Picture a binding site that asks for two kinds of chemistry at once. One part is greasy, with tryptophans and a methionine close together. Around it lie loops that carry charges of both signs and exposed backbone. A binder has to cover the first without neglecting the second, and one misplaced charge or bulky group could upset both.

The target was a STAS domain-containing protein from bacteria, possibly one domain of a longer chain: MPKVEVRISGAPEKEKIQSKLAFSAIVKGDVIIQSRLESDATLNDHLVWLWGMLKNERRFLKTLQAEGARISCHCTTSKREIHLLPNAAEMIHLLGIELIIETKSSS

The binder was a nanobody, which meets its target mainly through three loops, CDR1, CDR2 and CDR3: QVQLVESGGGLVQAGGSLRLSCAASESLSSFYAMGWFRQAPGPEREFVATIRWSGGITYYRNSVKGRFTISRDNAKNTVYLQMNNMKPEDTAVYYCAANRRIISSYPEDYRYWGQGTQVTVSS

This is the structural model for those sequences.
């Protein structure tokens, strides 16, 4: 049951970025786009969702990275296995961002 | 304005099937996504299923995957929820919802709502 979001860190003019990127918010100094699917959705579902929101912003993301922003897709999960299907892996590649998977112990 | 009208609710025995319909007052193409939510006794509407207009991509609550199917008939401006192998835990008021901006599992992202239809699953 992953939580999945894109984080944009270290960018100037965060409010300008927020107005450009639909469904984004500023959280603790980062611009965040959180997947709007429930936590029961698979990692691949979440990545497809984020692709749908960001695919037309790829040039803008590249510009932010060239200006020093760090952009990553964060996934937090308690699962022991993480399945990344080829289509979702390609979407992360095409966005040009890092996928970071943080696993947390659960009982 | 925008009207969503659910139908097809009723009483069904556990293991049974029921199909809900949601007729929209305008073309389904005007919405980015439509979906079904349900509310059992308690405060929150629970996500069931959603369908995106473009490409017909669907997402389901995990507990209904394999039992429920969301579909649409564009000519009739109608979205369906086929519910198979129903369980007492599926008992709820089912709501049709739509929005013009996003596909989402969260009810706060849906602007347009129907009045709801009661579904009761007896054991």
């Amino acid at each position: 049951m992953p939580k999945v979001e894109v984080r944009i860190s270290g960018a100037p003019e965060k409010e300008k970025i927020q107005s450009k990127l639909a469904f984004s918010a500023i959280v603790k100094g980062d611009v965040i786009i959180q997947s709007r699917l429930e936590s029961d959705a698979t990692l691949n579902d979440h990545l497809v969702w984020l692709w749908g929101m960001l695919k037309n912003e790829r040039r803008f993301l590249k510009t932010l990275q060239a200006e020093g922003a760090r952009i990553s897709c964060h996934c937090t999960t308690s699962k022991r296995e993480i399945h990344l299907l080829p289509n979702a892996a390609e979407m992360i590649h095409l966005l040009g961002i890092e996928l970071i998977i943080e696993t947390k112990s659960s009982s | 304005q925008v009207q969503l009208v659910e139908s097809g609710g009723g009483l069904v025995q556990a293991g049974g099937s029921l199909r809900l319909s949601c007729a929209a007052s305008e073309s389904l193409s005007s919405f980015y996504a439509m979906g079904w939510f349900r509310q059992a006794p308690g405060p929150e509407r629970e996500f069931v299923a959603t369908i995106r207009w473009s490409g017909g991509i669907t997402y389901y609550r995990n507990s209904v995957k394999g039992r429920f199917t969301i579909s649409r008939d564009n000519a009739k401006n109608t979205v369906y929820l086929q519910m198979n192998n129903m369980k007492p835990e599926d008992t709820a008021v089912y709501y049709c919802a739509a929005n013009r901006r996003i596909i989402s599992s969260y009810p706060e992202d849906y602007r347009y709502w129907g009045q709801g239809t009661q579904v009761t699953v007896s054991s």

Both chains are numbered sequentially from their first residue. On the target, the helices supplied Asp45, Val48, Trp49, Trp51, Gly52 and Met53. The loops supplied Ala22, Phe23, the stretch from Arg36 to Ala41, and Lys55 and Asn56.

Every structure and every outcome here was computed by a model, not measured at the bench, so whether any of these designs really binds is unknown.

### Design 1: Tyr59Asp, Ile102Ser, Ser104Glu

The first design changed Tyr59 in CDR2 and Ile102 and Ser104 in CDR3. What the old residues touched could not be said, because the model had no trustworthy placement for the parent sequence.

The design scored below the parent sequence, which stayed in use. The new side chains had no reliable placement either, so the contacts cannot explain the drop. We can only note that two of the mutations added negative charge and the third removed a greasy side chain.

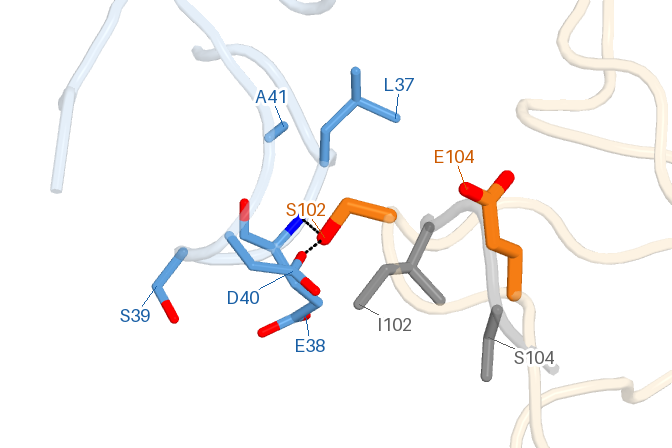
Ile102Ser and Ser104Glu on the binder, with the old side chains in gray and the new ones in orange, near the target's Leu37, Glu38, Ser39, Asp40 and Ala41 in blue. The close-ups each come from a single predicted structure, whose polar contacts are dashed; only those that persist from model to model count as bonds in the text.

### Design 2: Tyr32Leu, Arg52Leu, Ile103Phe

This design put one mutation in each loop: Tyr32Leu in CDR1, Arg52Leu in CDR2 and Ile103Phe in CDR3. The old contacts were again unknown.

It was predicted to bind far better, and it became the parent sequence. Now there was an interface to read. Leu32 sat against the target's Met53, and Leu52 against Gly52. Phe103 covered Trp49 and also hydrogen-bonded to it through its own backbone. Greasy side chains probably suited this apolar patch, though the three mutations cannot be ranked.

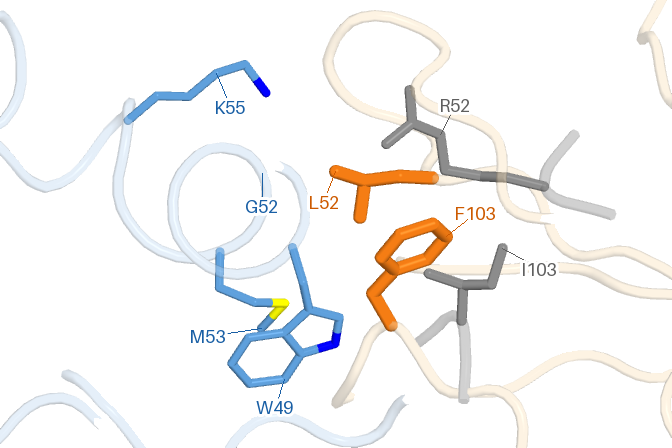
Ile103Phe and Arg52Leu on the binder, beside the target's Trp49, Gly52, Met53 and Lys55.

### Design 3: Ser54Asp, Phe103Ala, Ser105Ile

Ser54 in CDR2 had hydrogen bonds to the target's Lys55 and Asn56. Phe103 held Trp49 as just described. Ser105 in CDR3 bonded backbone to backbone with Arg36, while its side chain reached the backbones of Arg36 and Glu38.

With all three replaced, the design scored far below the parent sequence, which was kept. Asp54 formed a salt bridge with Lys55, and Ala103 still touched Trp49 and Met53. Ile105 lay against Leu37, Glu38 and Trp49, but the hydrogen bonds of Ser105 were gone, as was Phe103's backbone bond. Isoleucine's side chain cannot hydrogen-bond, which may be part of the loss.

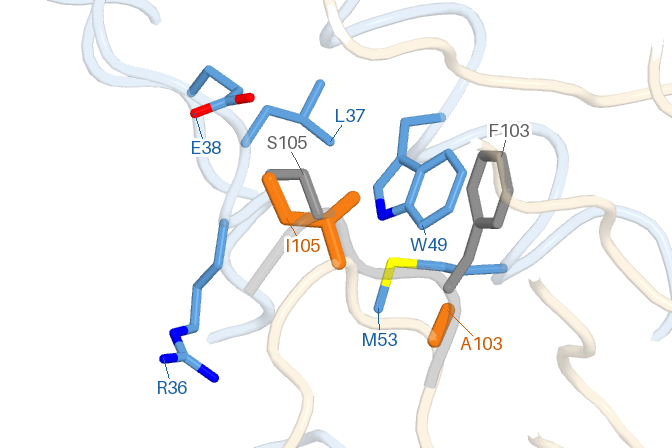
Ser105Ile and Phe103Ala on the binder, near the target's Arg36, Leu37, Glu38, Trp49 and Met53.

### Design 4: Leu32Val, Tyr59Arg, Ser104Asn

Leu32 rested on Met53. Tyr59 lay across the target's Leu37, Ala41 and Asp45, while Ser104 made only light contact with Arg36 and Trp49.

This combination was predicted to bind far worse, so the parent sequence carried on. The model no longer placed the binder with confidence, leaving no new contacts to read. An arginine near Asp45 might look attractive on charge alone, but it gives up tyrosine's aromatic ring, a plausible part of the cost.

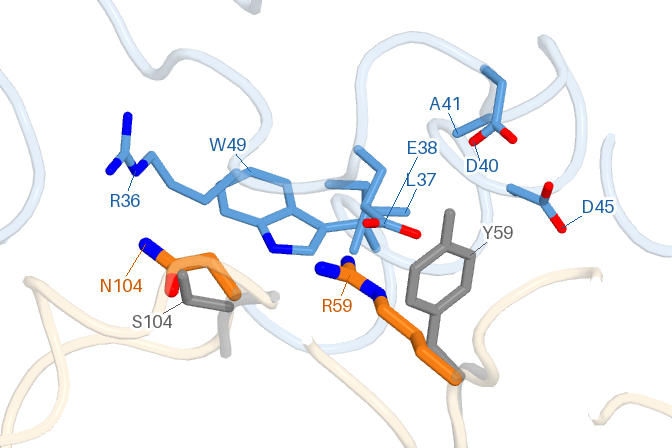
Tyr59Arg and Ser104Asn on the binder, near the target's Arg36, Leu37, Glu38, Asp40, Ala41, Asp45 and Trp49.

### Design 5: Ser54Asp, Ile102Thr, Phe103Ala

Ser54 was hydrogen-bonded to Lys55 and Asn56, and Phe103 covered Trp49. Ile102, their CDR3 companion, touched the target's Phe23, Arg36 and Trp49.

The score fell far below that of the parent sequence, which remained. No dependable pose came back. Threonine and alanine both offer less greasy surface than the residues they replaced, which may have weakened the hold on the tryptophan region.

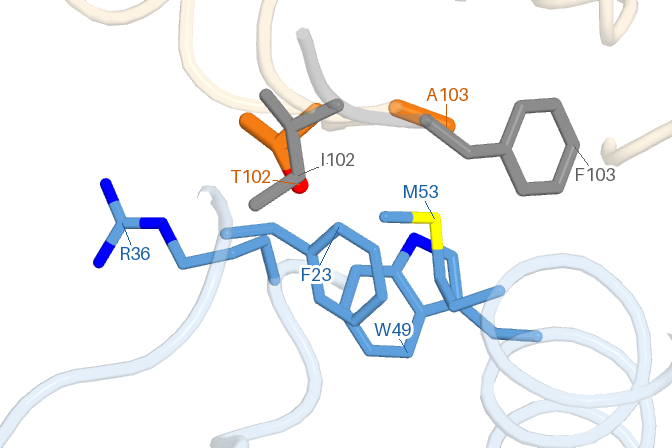
Phe103Ala and Ile102Thr on the binder, with the target's Phe23, Arg36, Trp49 and Met53.

### Design 6: Tyr59Pro, Ser104Ala, Asp109Leu

Tyr59 covered Leu37, Ala41 and Asp45, and Ser104 grazed Arg36 and Trp49. Asp109, late in CDR3, formed a salt bridge with the target's Arg36.

Far worse binding was predicted, and the parent sequence was retained. The pose was lost along with the score. Leucine has no charge to offer Arg36, so the missing salt bridge is one likely factor among three mutations.

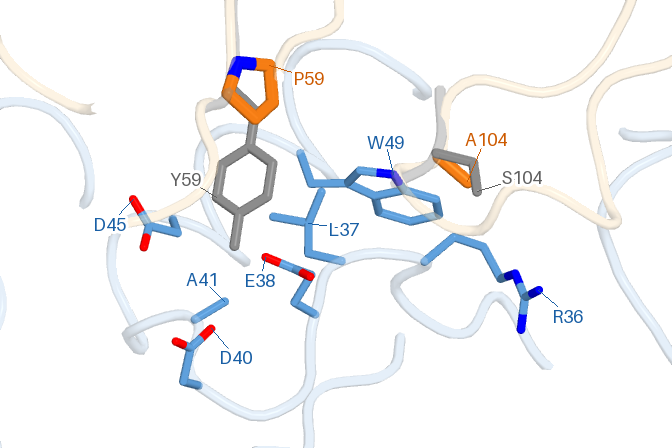
Tyr59Pro and Ser104Ala on the binder, around the target's Arg36, Leu37, Glu38, Asp40, Ala41, Asp45 and Trp49.

### Design 7: Leu52Lys, Phe103Gln, Tyr106Met

Leu52 sat on Gly52 and Phe103 on Trp49. Tyr106 in CDR3 leaned on the target's Arg36 and Leu37, and its side chain hydrogen-bonded to the backbone of Leu37.

This design, too, landed far below the parent sequence, which did not change. The model gave no firm account of where the new residues went. Methionine lacks the hydroxyl that tyrosine used for its hydrogen bond, and that may have contributed.

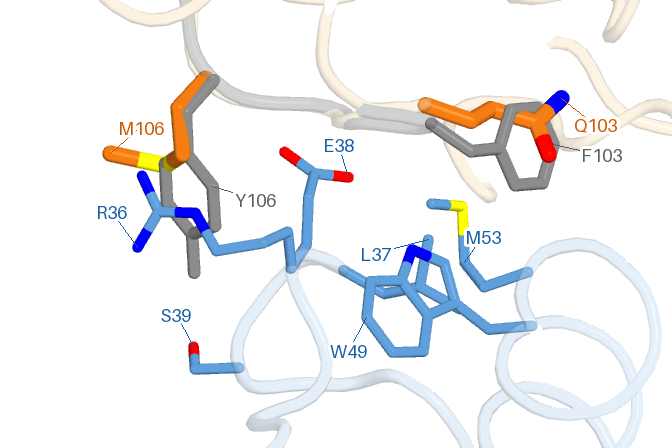
Tyr106Met and Phe103Gln on the binder, near the target's Arg36, Leu37, Glu38, Ser39, Trp49 and Met53.

### Design 8: Leu32Tyr, Arg101Leu, Phe103Met

Leu32 touched Met53, and Phe103 covered Trp49. Arg101 in CDR3 only brushed the target's Ala22, Phe23 and Met53. Leu32Tyr restored the residue of the starting sequence.

The prediction was far worse binding, so the parent sequence stood. With no confident placement, the contacts could not separate the mutations. Methionine is greasy but not aromatic, so grease alone may not have replaced Phe103 on Trp49.

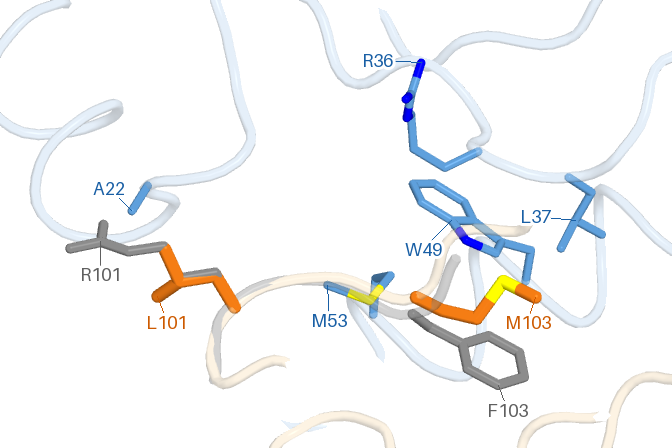
Phe103Met and Arg101Leu on the binder, close to the target's Ala22, Arg36, Leu37, Trp49 and Met53.

### Design 9: Ser105Thr, Glu108Ser, Asp109Asn

All three positions were in CDR3 and all met Arg36. Ser105 did so through hydrogen bonds, one of which also reached the backbone of Glu38. Glu108 and Asp109 each made a salt bridge.

The design scored far below the parent sequence, which was left in place, and the binding pose became uncertain. Threonine keeps serine's hydroxyl, but the other two mutations removed both negative charges facing Arg36. That is the likelier reason, though it was not isolated here.

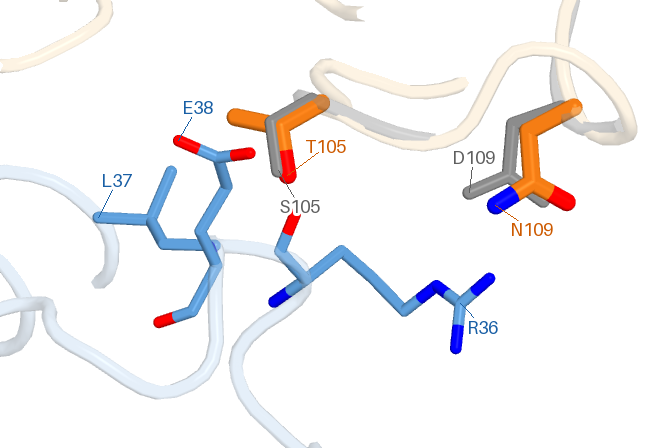
Ser105Thr and Asp109Asn on the binder, beside the target's Arg36, Leu37 and Glu38.

### Design 10: Ser54Asp

Here a mutation from two earlier combinations stood alone. Ser54 made hydrogen bonds to Lys55 and Asn56, one of them from its backbone to Lys55.

On its own, the mutation scored above the parent sequence and was carried forward. Asp54 replaced those hydrogen bonds with a salt bridge to Lys55. Opposite charges probably favored the exchange. It also suggests that the trouble in the two earlier combinations came from their other mutations.

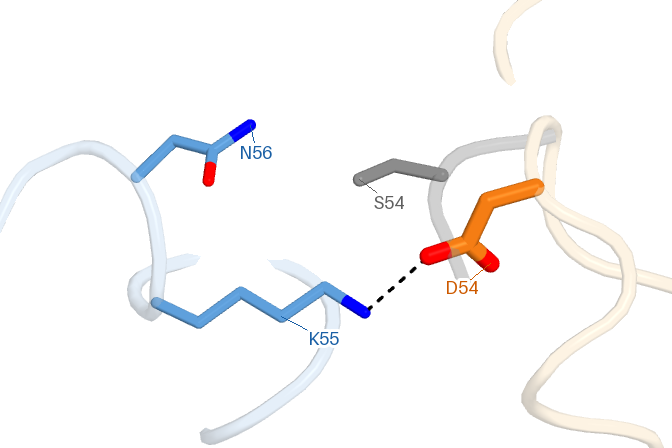
Ser54Asp on the binder, with the target's Lys55 and Asn56.

### Design 11: Arg101His, Ile102Pro, Ser105Lys

Arg101 lightly touched Ala22, Phe23 and Met53. Ile102 covered Phe23, Arg36 and Trp49. Ser105 kept its hydrogen bonds to Arg36 and Glu38 and also lay against Leu37.

This trio was predicted to bind far worse, and the parent sequence, now with Asp54, was kept. Again no trustworthy pose emerged. Lysine brought a positive charge close to Arg36, a possible source of repulsion, but the other two mutations may matter as much.

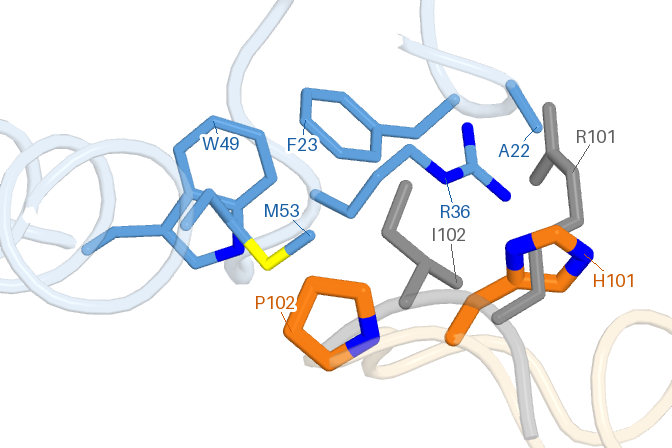
Ile102Pro and Arg101His on the binder, near the target's Ala22, Phe23, Arg36, Trp49 and Met53.

### Design 12: Ala33Gly, Trp53Tyr, Asn99Glu

Ala33 in CDR1 and Asn99 at the start of CDR3 had no steady contact with the target. Trp53 in CDR2 made only slight contact with Asn56.

The design scored above the parent sequence and took its place. Tyr53 now hydrogen-bonded to Asn56, a plausible gain from a polar hydroxyl. Gly33 and Glu99 still touched nothing steadily, so their share is unexplained. Elsewhere, Phe103 gained Met53 but lost Leu37, Ser105 gained contact with Glu38, and the binder's Arg61 lost a salt bridge with Glu38.

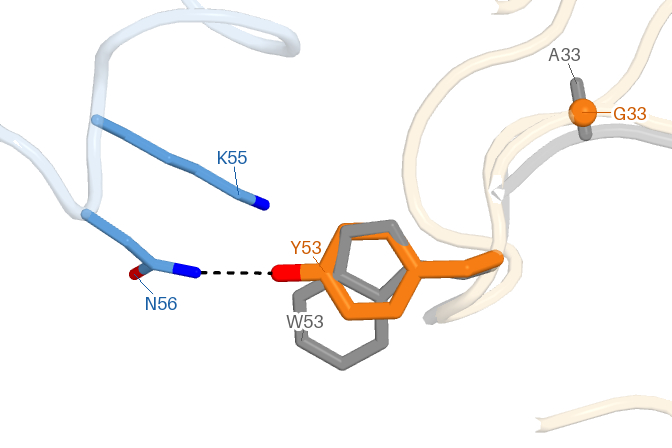
Trp53Tyr and Ala33Gly on the binder, with the target's Lys55 and Asn56.

### Design 13: Leu52Tyr, Asp54Tyr, Phe103Tyr

Leu52 rested on Gly52, and Asp54 was paired with Lys55. Phe103 covered Trp49 and Met53 and kept its backbone bond to Trp49.

Three tyrosines together were predicted to bind far worse, leaving the parent sequence unchanged. The model could not settle on a pose. Tyr54 has no negative charge for Lys55, which may account for some of the fall.

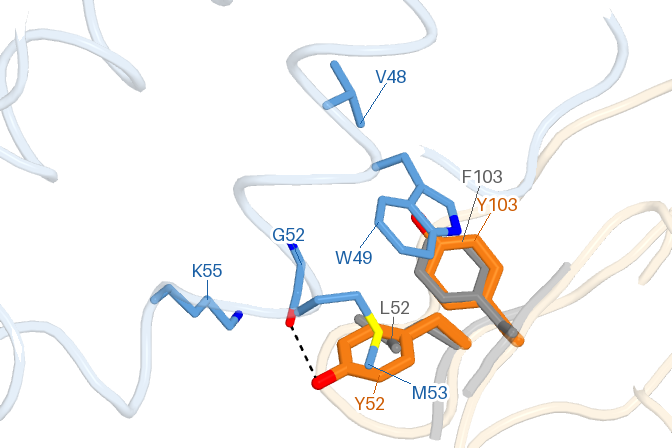
Phe103Tyr and Leu52Tyr on the binder, near the target's Val48, Trp49, Gly52, Met53 and Lys55.

### Design 14: Ser105Tyr

Ser105 was mutated alone. It had its hydrogen bonds to Arg36 and to the backbone of Glu38, and it lay against Leu37 and Glu38.

The single mutation scored far below the parent sequence, which was kept. No reliable contacts could be read for Tyr105. The much larger side chain probably did not fit where serine had sat.

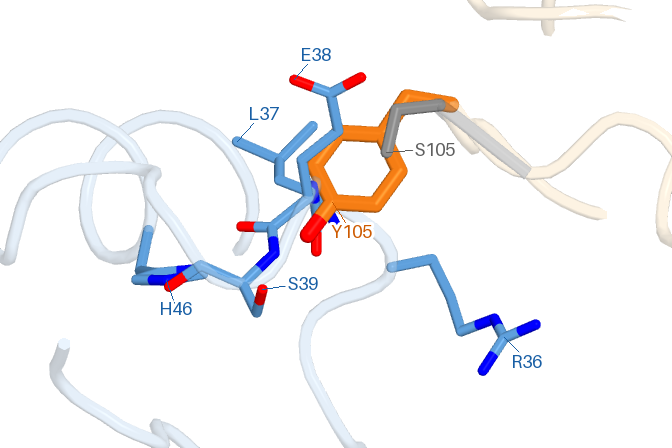
Ser105Tyr on the binder, near the target's Arg36, Leu37, Glu38, Ser39 and His46.

### Design 15: Leu32Met, Leu52Gln, Phe103Ser

These residues covered the greasy patch: Leu32 on Met53, Leu52 on Gly52, and Phe103 on Trp49 and Met53.

Binding was predicted to be far worse, and the parent sequence held its place. The pose lost its certainty as well. Glutamine and serine are polar, so they probably covered this patch poorly. Leu32Met was a milder change whose own effect stayed hidden.

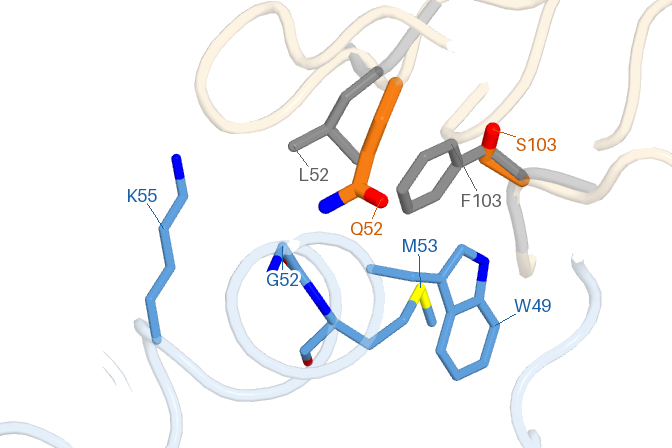
Phe103Ser and Leu52Gln on the binder, beside the target's Trp49, Gly52, Met53 and Lys55.

### Design 16: Ile57Pro

Ile57, toward the end of CDR2, lay against the target's Val48.

With proline there, the design scored below the parent sequence, though without the collapse seen in many combinations. The parent sequence was kept. Pro57 still touched Val48, and the binder's Lys65 even gained a salt bridge with Asp45. The contacts therefore don't explain the loss; proline's stiffer backbone is one possibility.

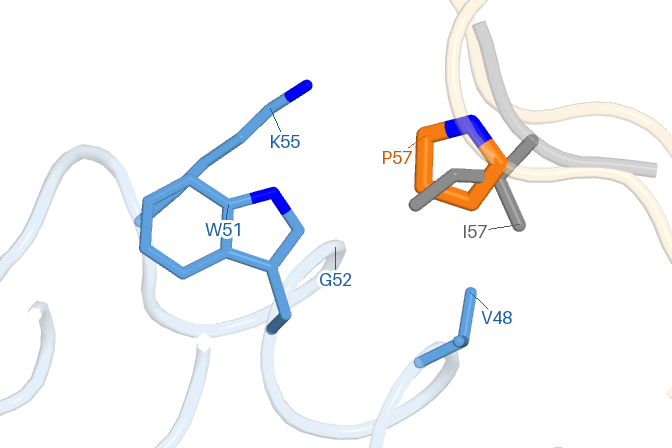
Ile57Pro on the binder, near the target's Val48, Trp51, Gly52 and Lys55.

### Design 17: Leu52Ser, Phe103Ile, Tyr106Lys

Leu52 touched Gly52, and Phe103 held Trp49 and Met53. Tyr106 covered Arg36 and Leu37 and hydrogen-bonded to the backbone of Leu37.

The result was far below the parent sequence, which stayed. This time the pose was readable. Ile103 kept the listed contacts of Phe103, including the backbone bond. Ser52 touched nothing steadily, and Lys106 kept only Arg36. Glu108 also lost its salt bridge with Arg36. Lysine beside arginine sets like charges together, a likely part of the problem.

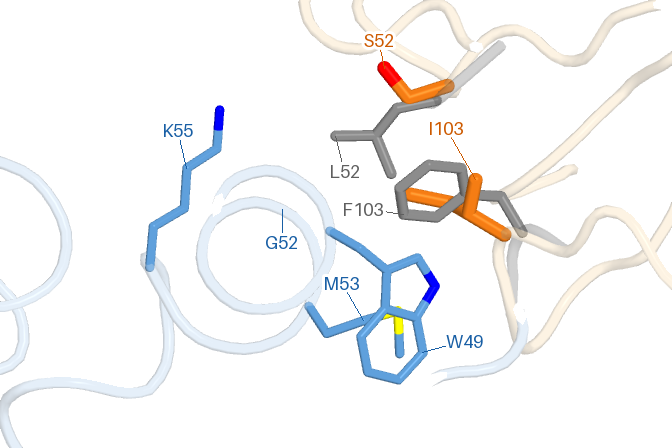
Phe103Ile and Leu52Ser on the binder, with the target's Trp49, Gly52, Met53 and Lys55.

### Design 18: Asp109Thr

Asp109 was now changed by itself. Its role was the salt bridge with Arg36, next to the one made by Glu108.

This one mutation was predicted to make binding far worse, so the parent sequence was kept. No confident pose survived. Threonine is polar but uncharged and cannot replace the salt bridge. Glu108, still present, was apparently not enough.

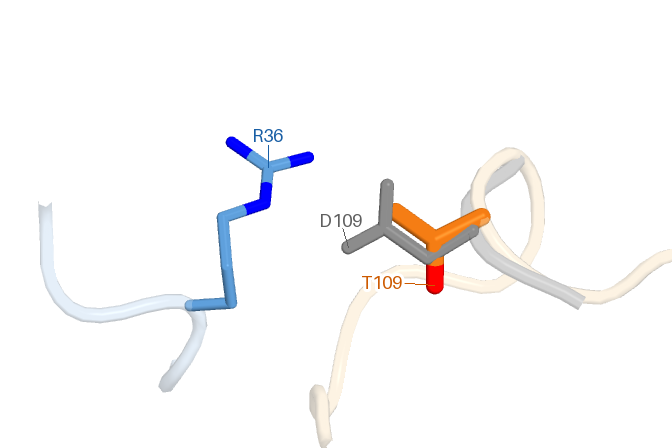
Asp109Thr on the binder, beside the target's Arg36.

### Design 19: Ser105Arg

Ser105 still had its hydrogen bonds to Arg36 and Glu38 and its contacts with Leu37 and Glu38.

Arginine there scored far below the parent sequence, which again was retained. The model offered no dependable placement for Arg105. Its bulk, and a positive charge near Arg36, probably both counted against it, despite Glu38 nearby.

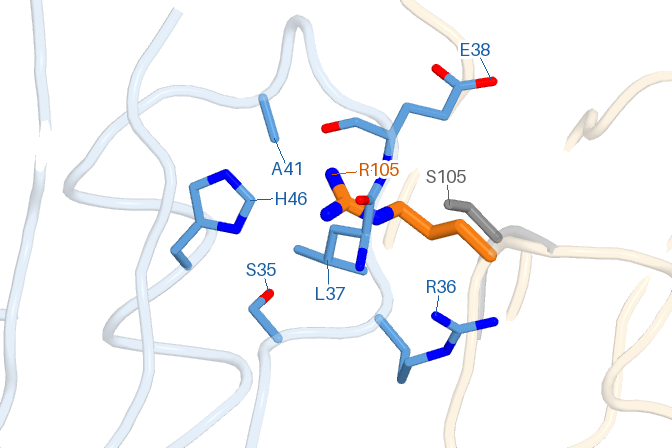
Ser105Arg on the binder, near the target's Ser35, Arg36, Leu37, Glu38, Ala41 and His46.

### The design that came out on top

The best-scoring sequence was the parent set by Ala33Gly, Trp53Tyr and Asn99Glu, on top of Ser54Asp and the earlier Tyr32Leu, Arg52Leu and Ile103Phe. It scored far above the starting design: QVQLVESGGGLVQAGGSLRLSCAASESLSSFLGMGWFRQAPGPEREFVATILYDGGITYYRNSVKGRFTISRDNAKNTVYLQMNNMKPEDTAVYYCAAERRIFSSYPEDYRYWGQGTQVTVSS

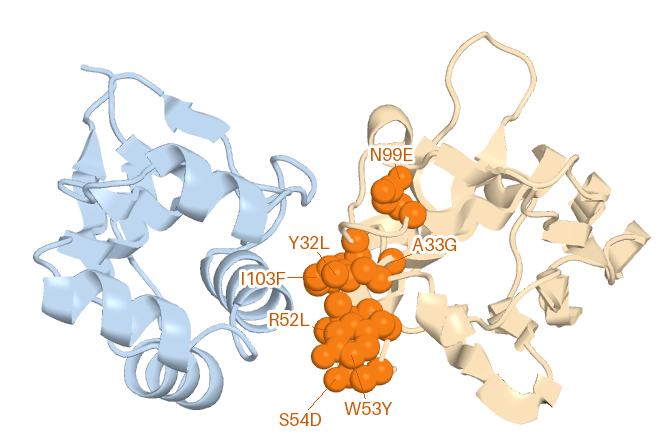
The whole complex, with the target in pale blue, the binder in pale orange, and the side chains that differ from the start shown as orange spheres.

### What this target wants from a binder

The predictions favor a greasy center. Leu32, Leu52, Ile102 and Phe103 covered the region around Phe23, Trp49, Gly52 and Met53. Every replacement tried at these positions in the confident parent sequences came in a losing combination, so no single one is proven harmful. Isoleucine at 103 even kept the listed contacts.

The evidence is firmer on the charged side. Asp109 should stay acidic to face Arg36, since threonine alone was costly. Glu108 probably helps in the same way. Asp54 suits Lys55, and that gain was isolated.

Position 105 favors a small serine that can hydrogen-bond. Tyrosine and arginine each failed there alone, and isoleucine, lysine and threonine failed in company. Tyr106 and Tyr59 appear to want to remain aromatic, though they were tested only in combinations. Tyr53 offers a hydrogen bond to Asn56, and Ile57 is better left than turned into proline.

What to avoid, then, is bulk at 105, lost negative charge opposite Arg36, and, more tentatively, polar residues over the tryptophan patch.